The target is an isochorismatase-like domain-containing protein from Bacilli.

Target sequence: MRERHIDTLHLAGVATDICVLHTAISAYNLNYNLVVHRNAVATFNPGGQEWALNHFKNALGATIVA

Starting minibinder: MSKKEEKKREIRKYARRIERRLRREGFSDKVADAFLFFLDKIEEALLSEKDDENLEADIYKKDGATRFIFRFGKNAWIIAIPN

Here is the predicted structure of the unmutated complex.
Amino acid sequence: MRERHIDTLHLAGVATDICVLHTAISAYNLNYNLVVHRNAVATFNPGGQEWALNHFKNALGATIVA
Amino acid sequence: MSKKEEKKREIRKYARRIERRLRREGFSDKVADAFLFFLDKIEEALLSEKDDENLEADIYKKDGATRFIFRFGKNAWIIAIPN
């Protein structure tokens, strides 16, 4: 078995509500602690940034940091 | 030289290696530029990690996106960029 000791995933990239969301959901299902760096995620979808950040926090239990 | 400066140098070394690989393998300049842009956005947070374990870096491609992964200690940092 893998001997990695990773328990926390820090997320960045684009788009917040597409690729980053998919990564966040996968990480949640694998029981990682999630940290989303709000100044390092972006989307061009109007309203998508705030929706996704709220979804990460409220549905996926992520910590949102600057 | 401080440990923070050594980590910064190692991160930059991996970043240049990743960038050269992306350009060599035919990824668009936009993917390479986006990777560097987001790495810069998380660099200070990444450098604030106090674990002394070796930096490990990896690239994972699936479902129309490339994910760049940096591992330090118990933390992994993932930059997701669509192809």
């Amino acid at each position: 078995m893998r001997e990695r000791h990773i328990d926390t995933l820090h997320l960045a990239g684009v788009a917040t509500d597409i690729c980053v969301l998919h990564t966040a959901i996968s990480a949640y299902n694998l029981n990682y602690n999630l940290v989303v760096h709000r100044n390092a995620v972006a989307t061009f979808n109007p309203g998508g940034q705030e929706w996704a950040l709220n979804h990460f926090k409220n549905a996926l239990g992520a910590t949102i940091v600057a | 030289m401080s440990k923070k400066e050594e980590k910064k140098r190692e991160i930059r070394k991996y970043a240049r290696r990743i960038e050269r690989r992306l350009r060599r393998e035919g990824f668009s300049d936009k993917v390479a530029d986006a990777f560097l842009f987001f790495l810069d956005k998380i660099e200070e947070a990444l450098l604030s990690e106090k674990d002394d374990e070796n930096l490990e870096a990896d690239i994972y491609k699936k479902d129309g996106a490339t994910r760049f992964i940096f591992r330090f200690g118990k933390n992994a940092w993932i930059i997701a960029i669509p192809n």

All structures and outcomes here were computed rather than measured, so read each binding effect as a prediction.

Against the target, the E56W and A76T variant was predicted to perform on par with the starting binder, which remained the working design. E56W gave up a salt bridge to target R4, while T76, in the binder's third strand, kept the backbone hydrogen bonds to target T8 and H10. The salt bridge therefore seemed dispensable.

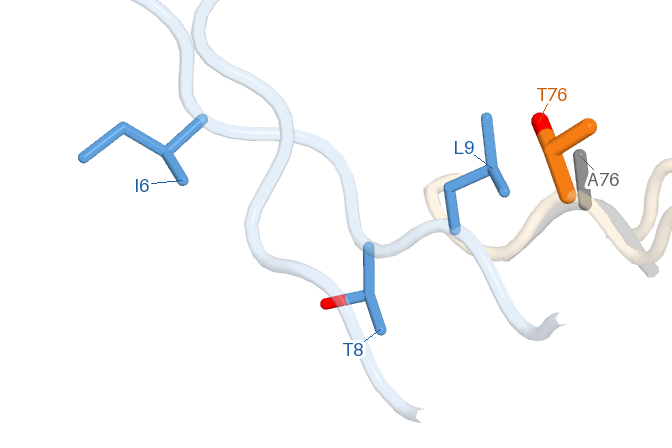
A76T, with the old side chain in gray, the new one in orange, and target I6, T8 and L9 in blue. Each close-up shows one of several predicted models, with close polar atoms joined by dashes; the text counts only contacts that most of the models share.

Engineered into the working design, F38Y and A80V tightened predicted binding, and both were kept. V80 retained the third strand's backbone bonds to target A12 and V14, and its branched side chain reached target C19 and T23, plausibly filling space that alanine left empty. Y38, in the second helix, touched target G13, V14 and A40 as phenylalanine had. Neither substitution was tested alone.

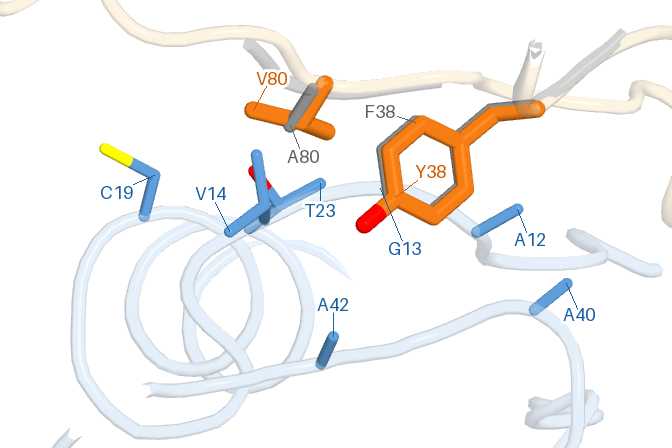
A80V and F38Y beside target G13, V14, C19, T23 and A40.

Introducing I78V and I81L gave tighter modelled binding, and both were carried forward. Their own contacts did not explain the gain: V78 still lay against target L9 and L11, and L81 still only grazed target V14. However, the binder shifted, bringing its L22 onto target V14 and its F27 onto target V14 and A42.

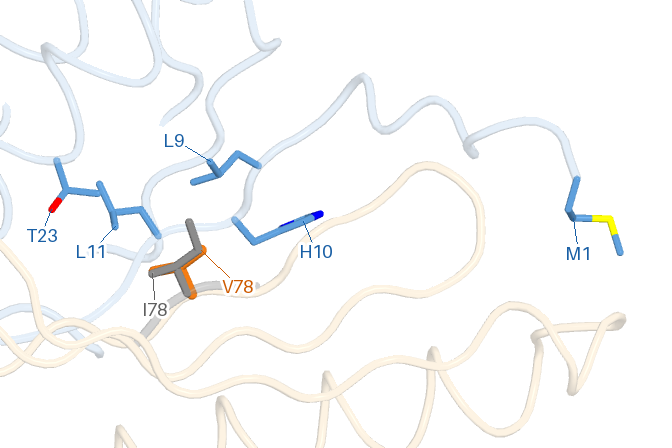
I78V beside target L9, H10, L11 and T23.

The binder with F35T and K74R was predicted to underperform the working design. In the second helix, F35 had covered target A12, G13, V14 and A40, whereas the small, polar threonine made no lasting contact. Loop residue R74 added a salt bridge to target D7, apparently too little compensation.

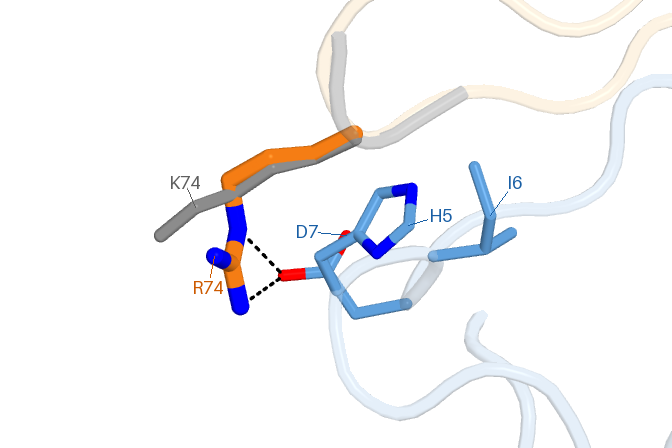
K74R beside target H5, I6 and D7.

The A34G, N54I, K74E and V80P variant was predicted to lose much of its affinity. Proline has no amide hydrogen to donate, and P80 lost the backbone bond to target A12. E74 put a negative charge near target D7, G34 lost contact with target N39, and I54 made no steady contact. Broken strand pairing and repulsion were both plausible causes.

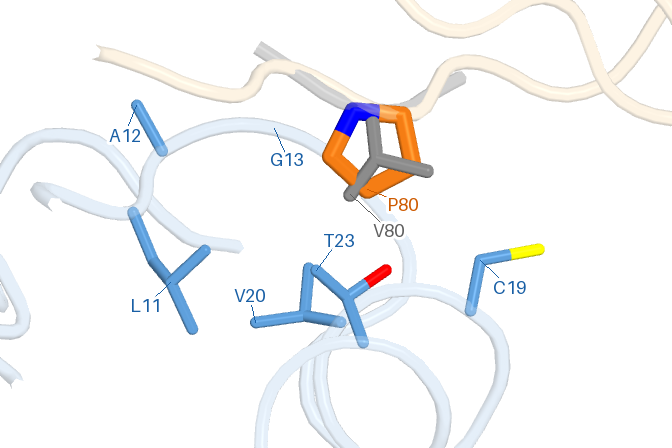
V80P beside target A12, C19 and V20.

With F35M, K74S, V78Y and L81F, the modelled interaction was reinforced, and this became the working design. Y78 kept its backbone bonds and its contact with target L9, trading target L11 for T23. F81 settled against target V14, which leucine had only brushed. These larger rings may have outweighed the contacts that M35 surrendered with target G13 and V14, and S74 with target D7, although S74 kept its backbone bonds.

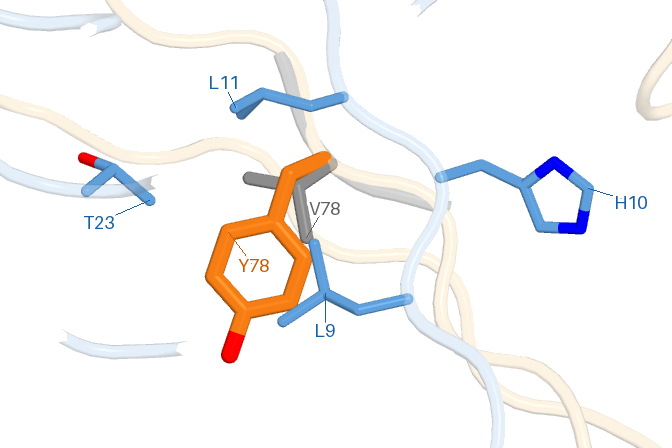
V78Y beside target L9, L11 and T23.

Against the target, the Y38Q, G64W, W77S and P82Y variant was predicted to perform far worse than the working design. It could not be placed reliably, so its contacts were unknown. Previously, binder Y38 and W77 had both engaged target H10 and H37, P82 had rested on target V14 and C19, and G64 had skimmed C19. Removing aromatic rings and adding bulk nearby could each have spoiled the fit.

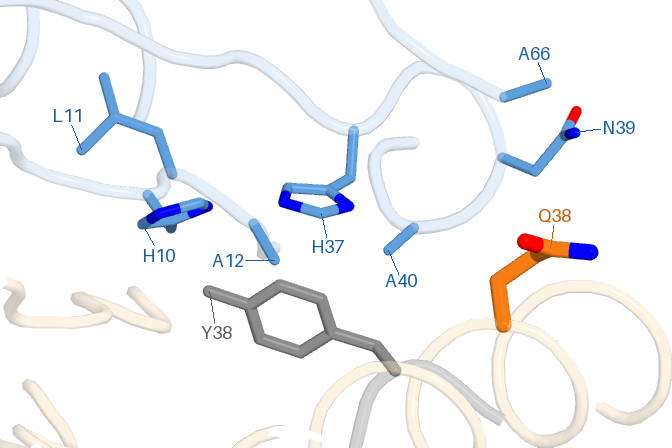
Y38Q with target H10, A12, H37 and A40.

Built into the working design, V31L and R67A greatly loosened predicted binding. L31, in the second helix, kept its contact with target A42 and added A40. A67, in the second strand, could not replace arginine's hydrogen bond to target T23. That loss, or displacement by the larger leucine, might account for the decline.

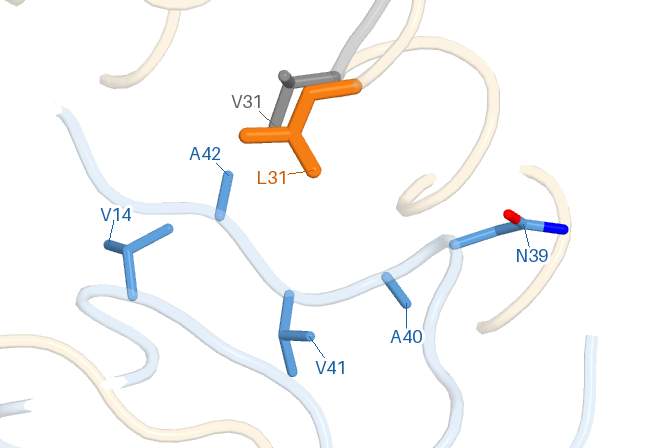
V31L beside target V14, A40 and A42.

Introducing F27K, A65I, S74Y and W77T gave far looser computed binding. The ring of loop residue F27 had spanned target V14, A42, T43 and F44; lysine touched F44 and bonded to the T43 backbone but left the rest. T77 lost target H37, I65 gained target H22, and Y74 kept the same backbone bonds. Reduced aromatic coverage was a plausible cost.

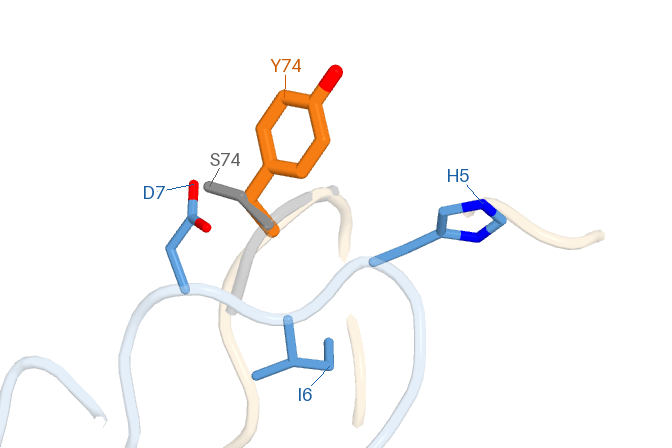
S74Y beside target H5, I6 and D7.

The binder with N75H and Y78V fell far short of the working design in predicted affinity. H75 preserved the hydrogen bond to target H10 and added contact with T8, while V78 moved from target T23 back to L11. Valine had served in an earlier working design, so its suitability may depend on its neighbors, though H75 could also have been responsible.

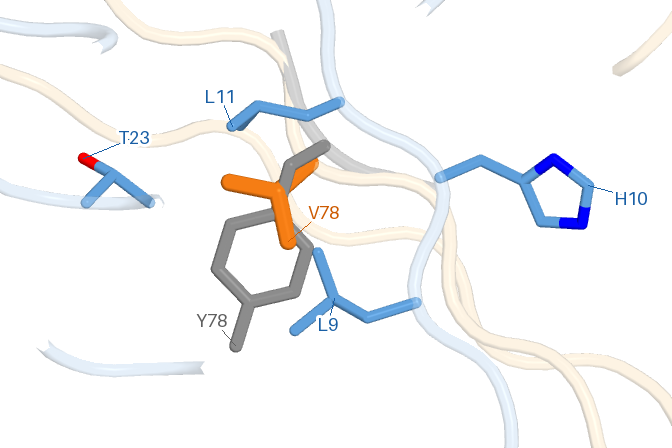
Y78V beside target L9, L11 and T23.

The Y38V, N75V, A76H and V80F variant was expected to lose affinity sharply. The valines removed side-chain hydrogen bonds to target H10 and most of the surrounding packing. H76 gained contacts with target D7, L9 and Y32, while F80 reached the same residues as valine. The added bulk apparently could not replace the hold around target H10.

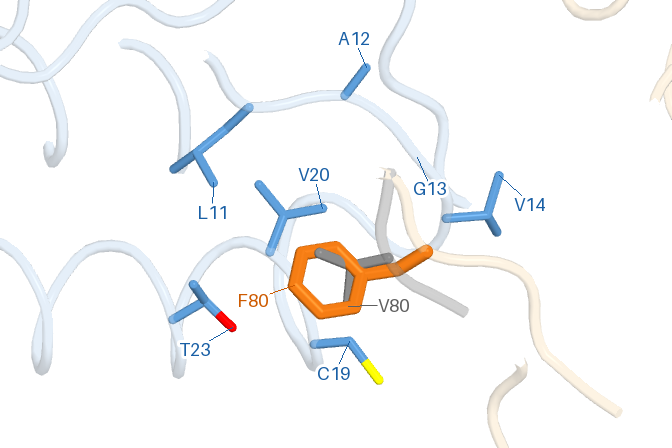
V80F beside target A12, V14, C19 and T23.

With K4R and F81L, the modelled interaction was severely undermined. Position 4, in the first helix, had no stable target contact before or after. L81 merely brushed target V14, where phenylalanine had made firm contact. This suggested a role for the ring, although an indirect effect of K4R could not be excluded.

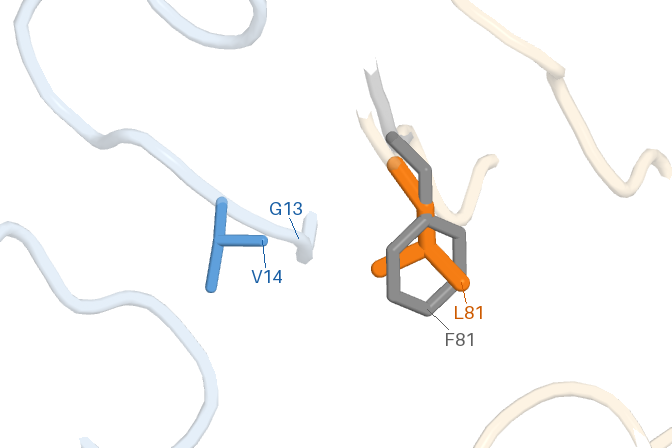
F81L beside target G13 and V14.

Against the target, the E25Y, F27I, A34R and Y78F variant was predicted to perform far worse than the working design. F78, lacking tyrosine's hydroxyl, lost target T23 and gained M1 and L11. I27 no longer reached target A42 or T43. Either loss could have mattered, while Y25 and R34 gained no new partners.

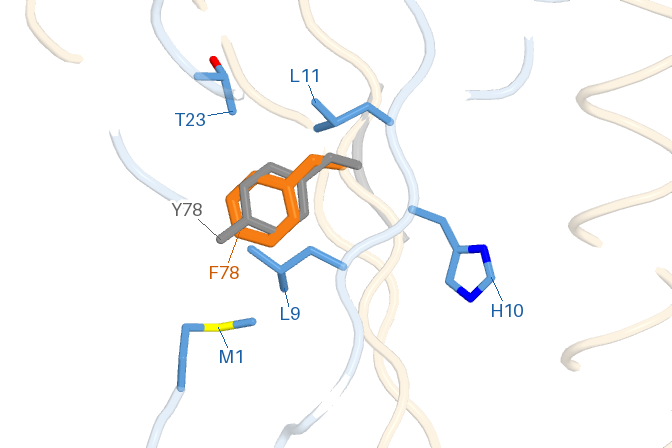
Y78F beside target M1, L9, L11 and T23.

Engineered into the working design, G26S and V80L loosened predicted binding. Loop residue S26 lost a glancing contact with target F44. L80 added target V20 to C19 and T23, but the hydrogen bond from binder R67 to target T23 disappeared. Leucine may have crowded that site, or replacing glycine may have strained the loop.

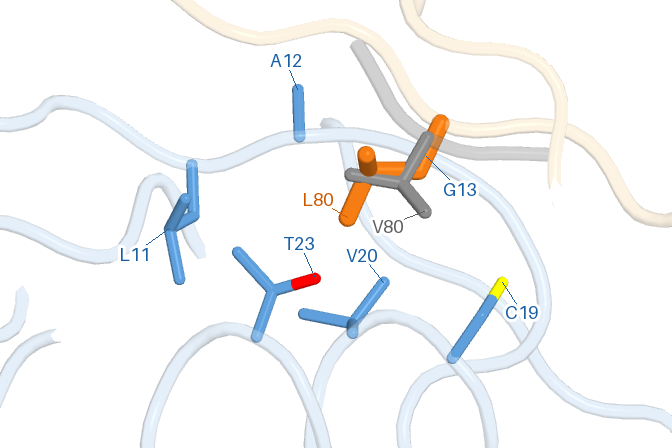
V80L beside target C19, V20 and T23.

Introducing K41Y and Y78D gave much looser modelled binding. Y41, in the second helix, exchanged a hydrogen bond to the target A66 backbone for contact with target H37 and A40. D78 still touched target T23 but lost L9, and its charge was probably unwelcome beside that nonpolar patch.

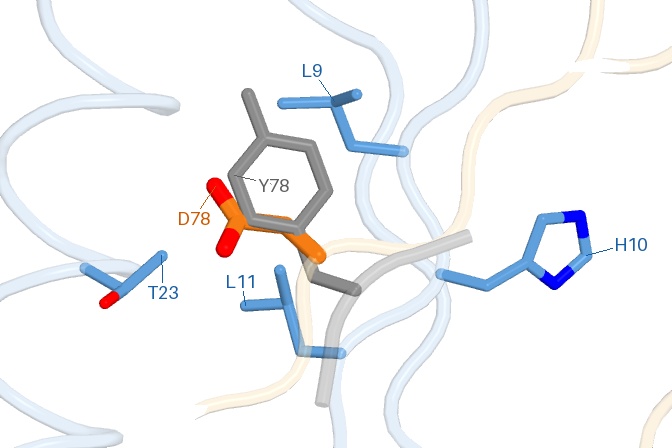
Y78D beside target L9, L11 and T23.

The binder with F27Y, R71A, S74K and Y78R was predicted to trail the working design by a wide margin. Y27 and A71 changed little in their contacts, and K74 again leaned on target D7. R78 left target L9 and T23 for M1 and L11, while binder Y38 lost its bond to target H10. Charge at position 78 again looked unsuitable, though it was not isolated.

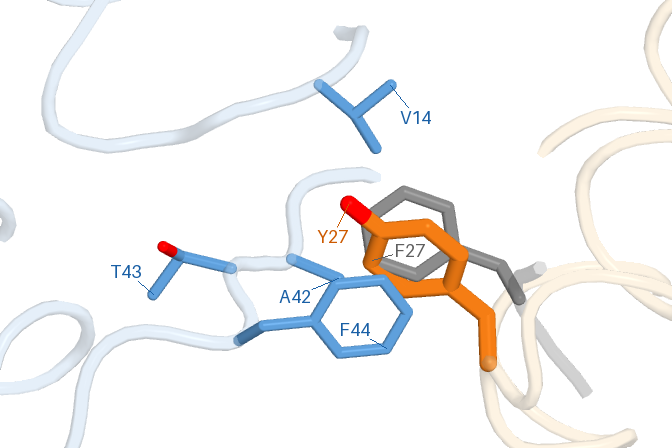
F27Y beside target V14, A42, T43 and F44.

The F27D, V31M, R71E and F81W variant suffered a large loss of predicted affinity. D27 abandoned the whole patch of target V14, A42, T43 and F44. M31 spread onto target A40 and V41, E71 formed a salt bridge with target R4, and W81 stayed on target V14. Those contacts seemingly could not make up for the uncovered surface.

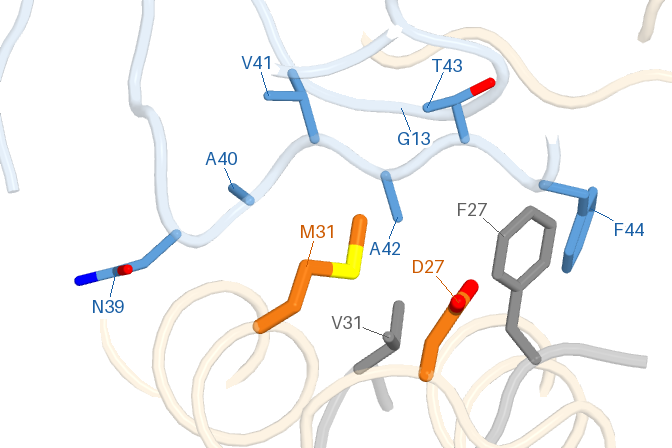
V31M and F27D beside target A40, V41, A42, T43 and F44.

With E25L, A34V, R67L and V80H, the computed interaction was greatly weakened. L67 lost the hydrogen bond to target T23, and although H80 supplied another, it set a bulky polar ring against target C19 and V20. V34 moved from target N39 to A40, and L25 lost a faint contact with target F44. The result fitted a role for R67 without proving one.

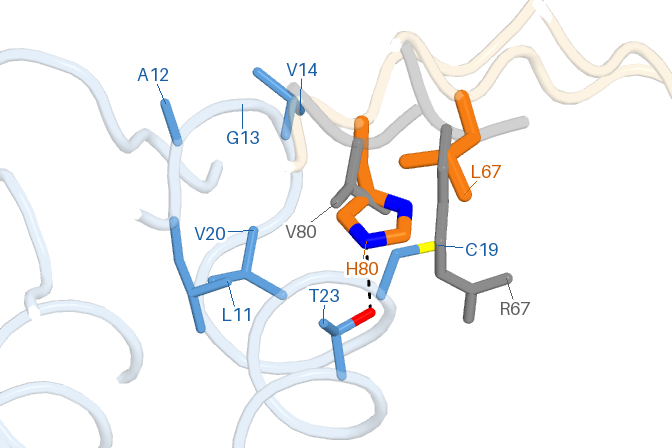
V80H and R67L beside target C19, V20 and T23.

The best design overall carried F35M, F38Y, K74S, I78Y, A80V and I81F relative to the starting binder, and was predicted to bind far better than it.

Final sequence: MSKKEEKKREIRKYARRIERRLRREGFSDKVADAMLFYLDKIEEALLSEKDDENLEADIYKKDGATRFIFRFGSNAWYIVFPN

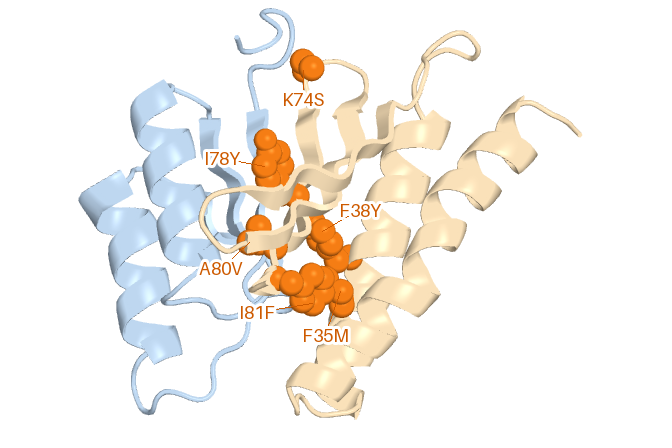
The final complex, with the target in pale blue, the binder in pale orange, and side chains that differ from the start as orange spheres.

The predictions favored a binder whose positions 74, 76, 78 and 80 paired backbone to backbone with the target stretch from D7 to V14. Along that strand, they favored tyrosine at 78 spanning target L9 and T23, a compact valine at 80 against target C19 and T23, and phenylalanine at 81 on target V14. Around it, they favored aromatic F27 over target V14 and A42 to F44, aromatic Y38 and W77 beside target H10 and H37, and a sizeable nonpolar residue at 35 against target A12 and A40. Hydrogen bonds from binder N75 to target H10 and binder R67 to target T23 completed the arrangement.

The predictions disfavored designs with proline or larger residues at 80, charge at 27 or 78, or smaller side chains replacing the rings at 38 and 77. New salt bridges to target R4 or D7 did not rescue designs that lost nonpolar contacts. Because substitutions always came in groups, each positional preference remained an inference.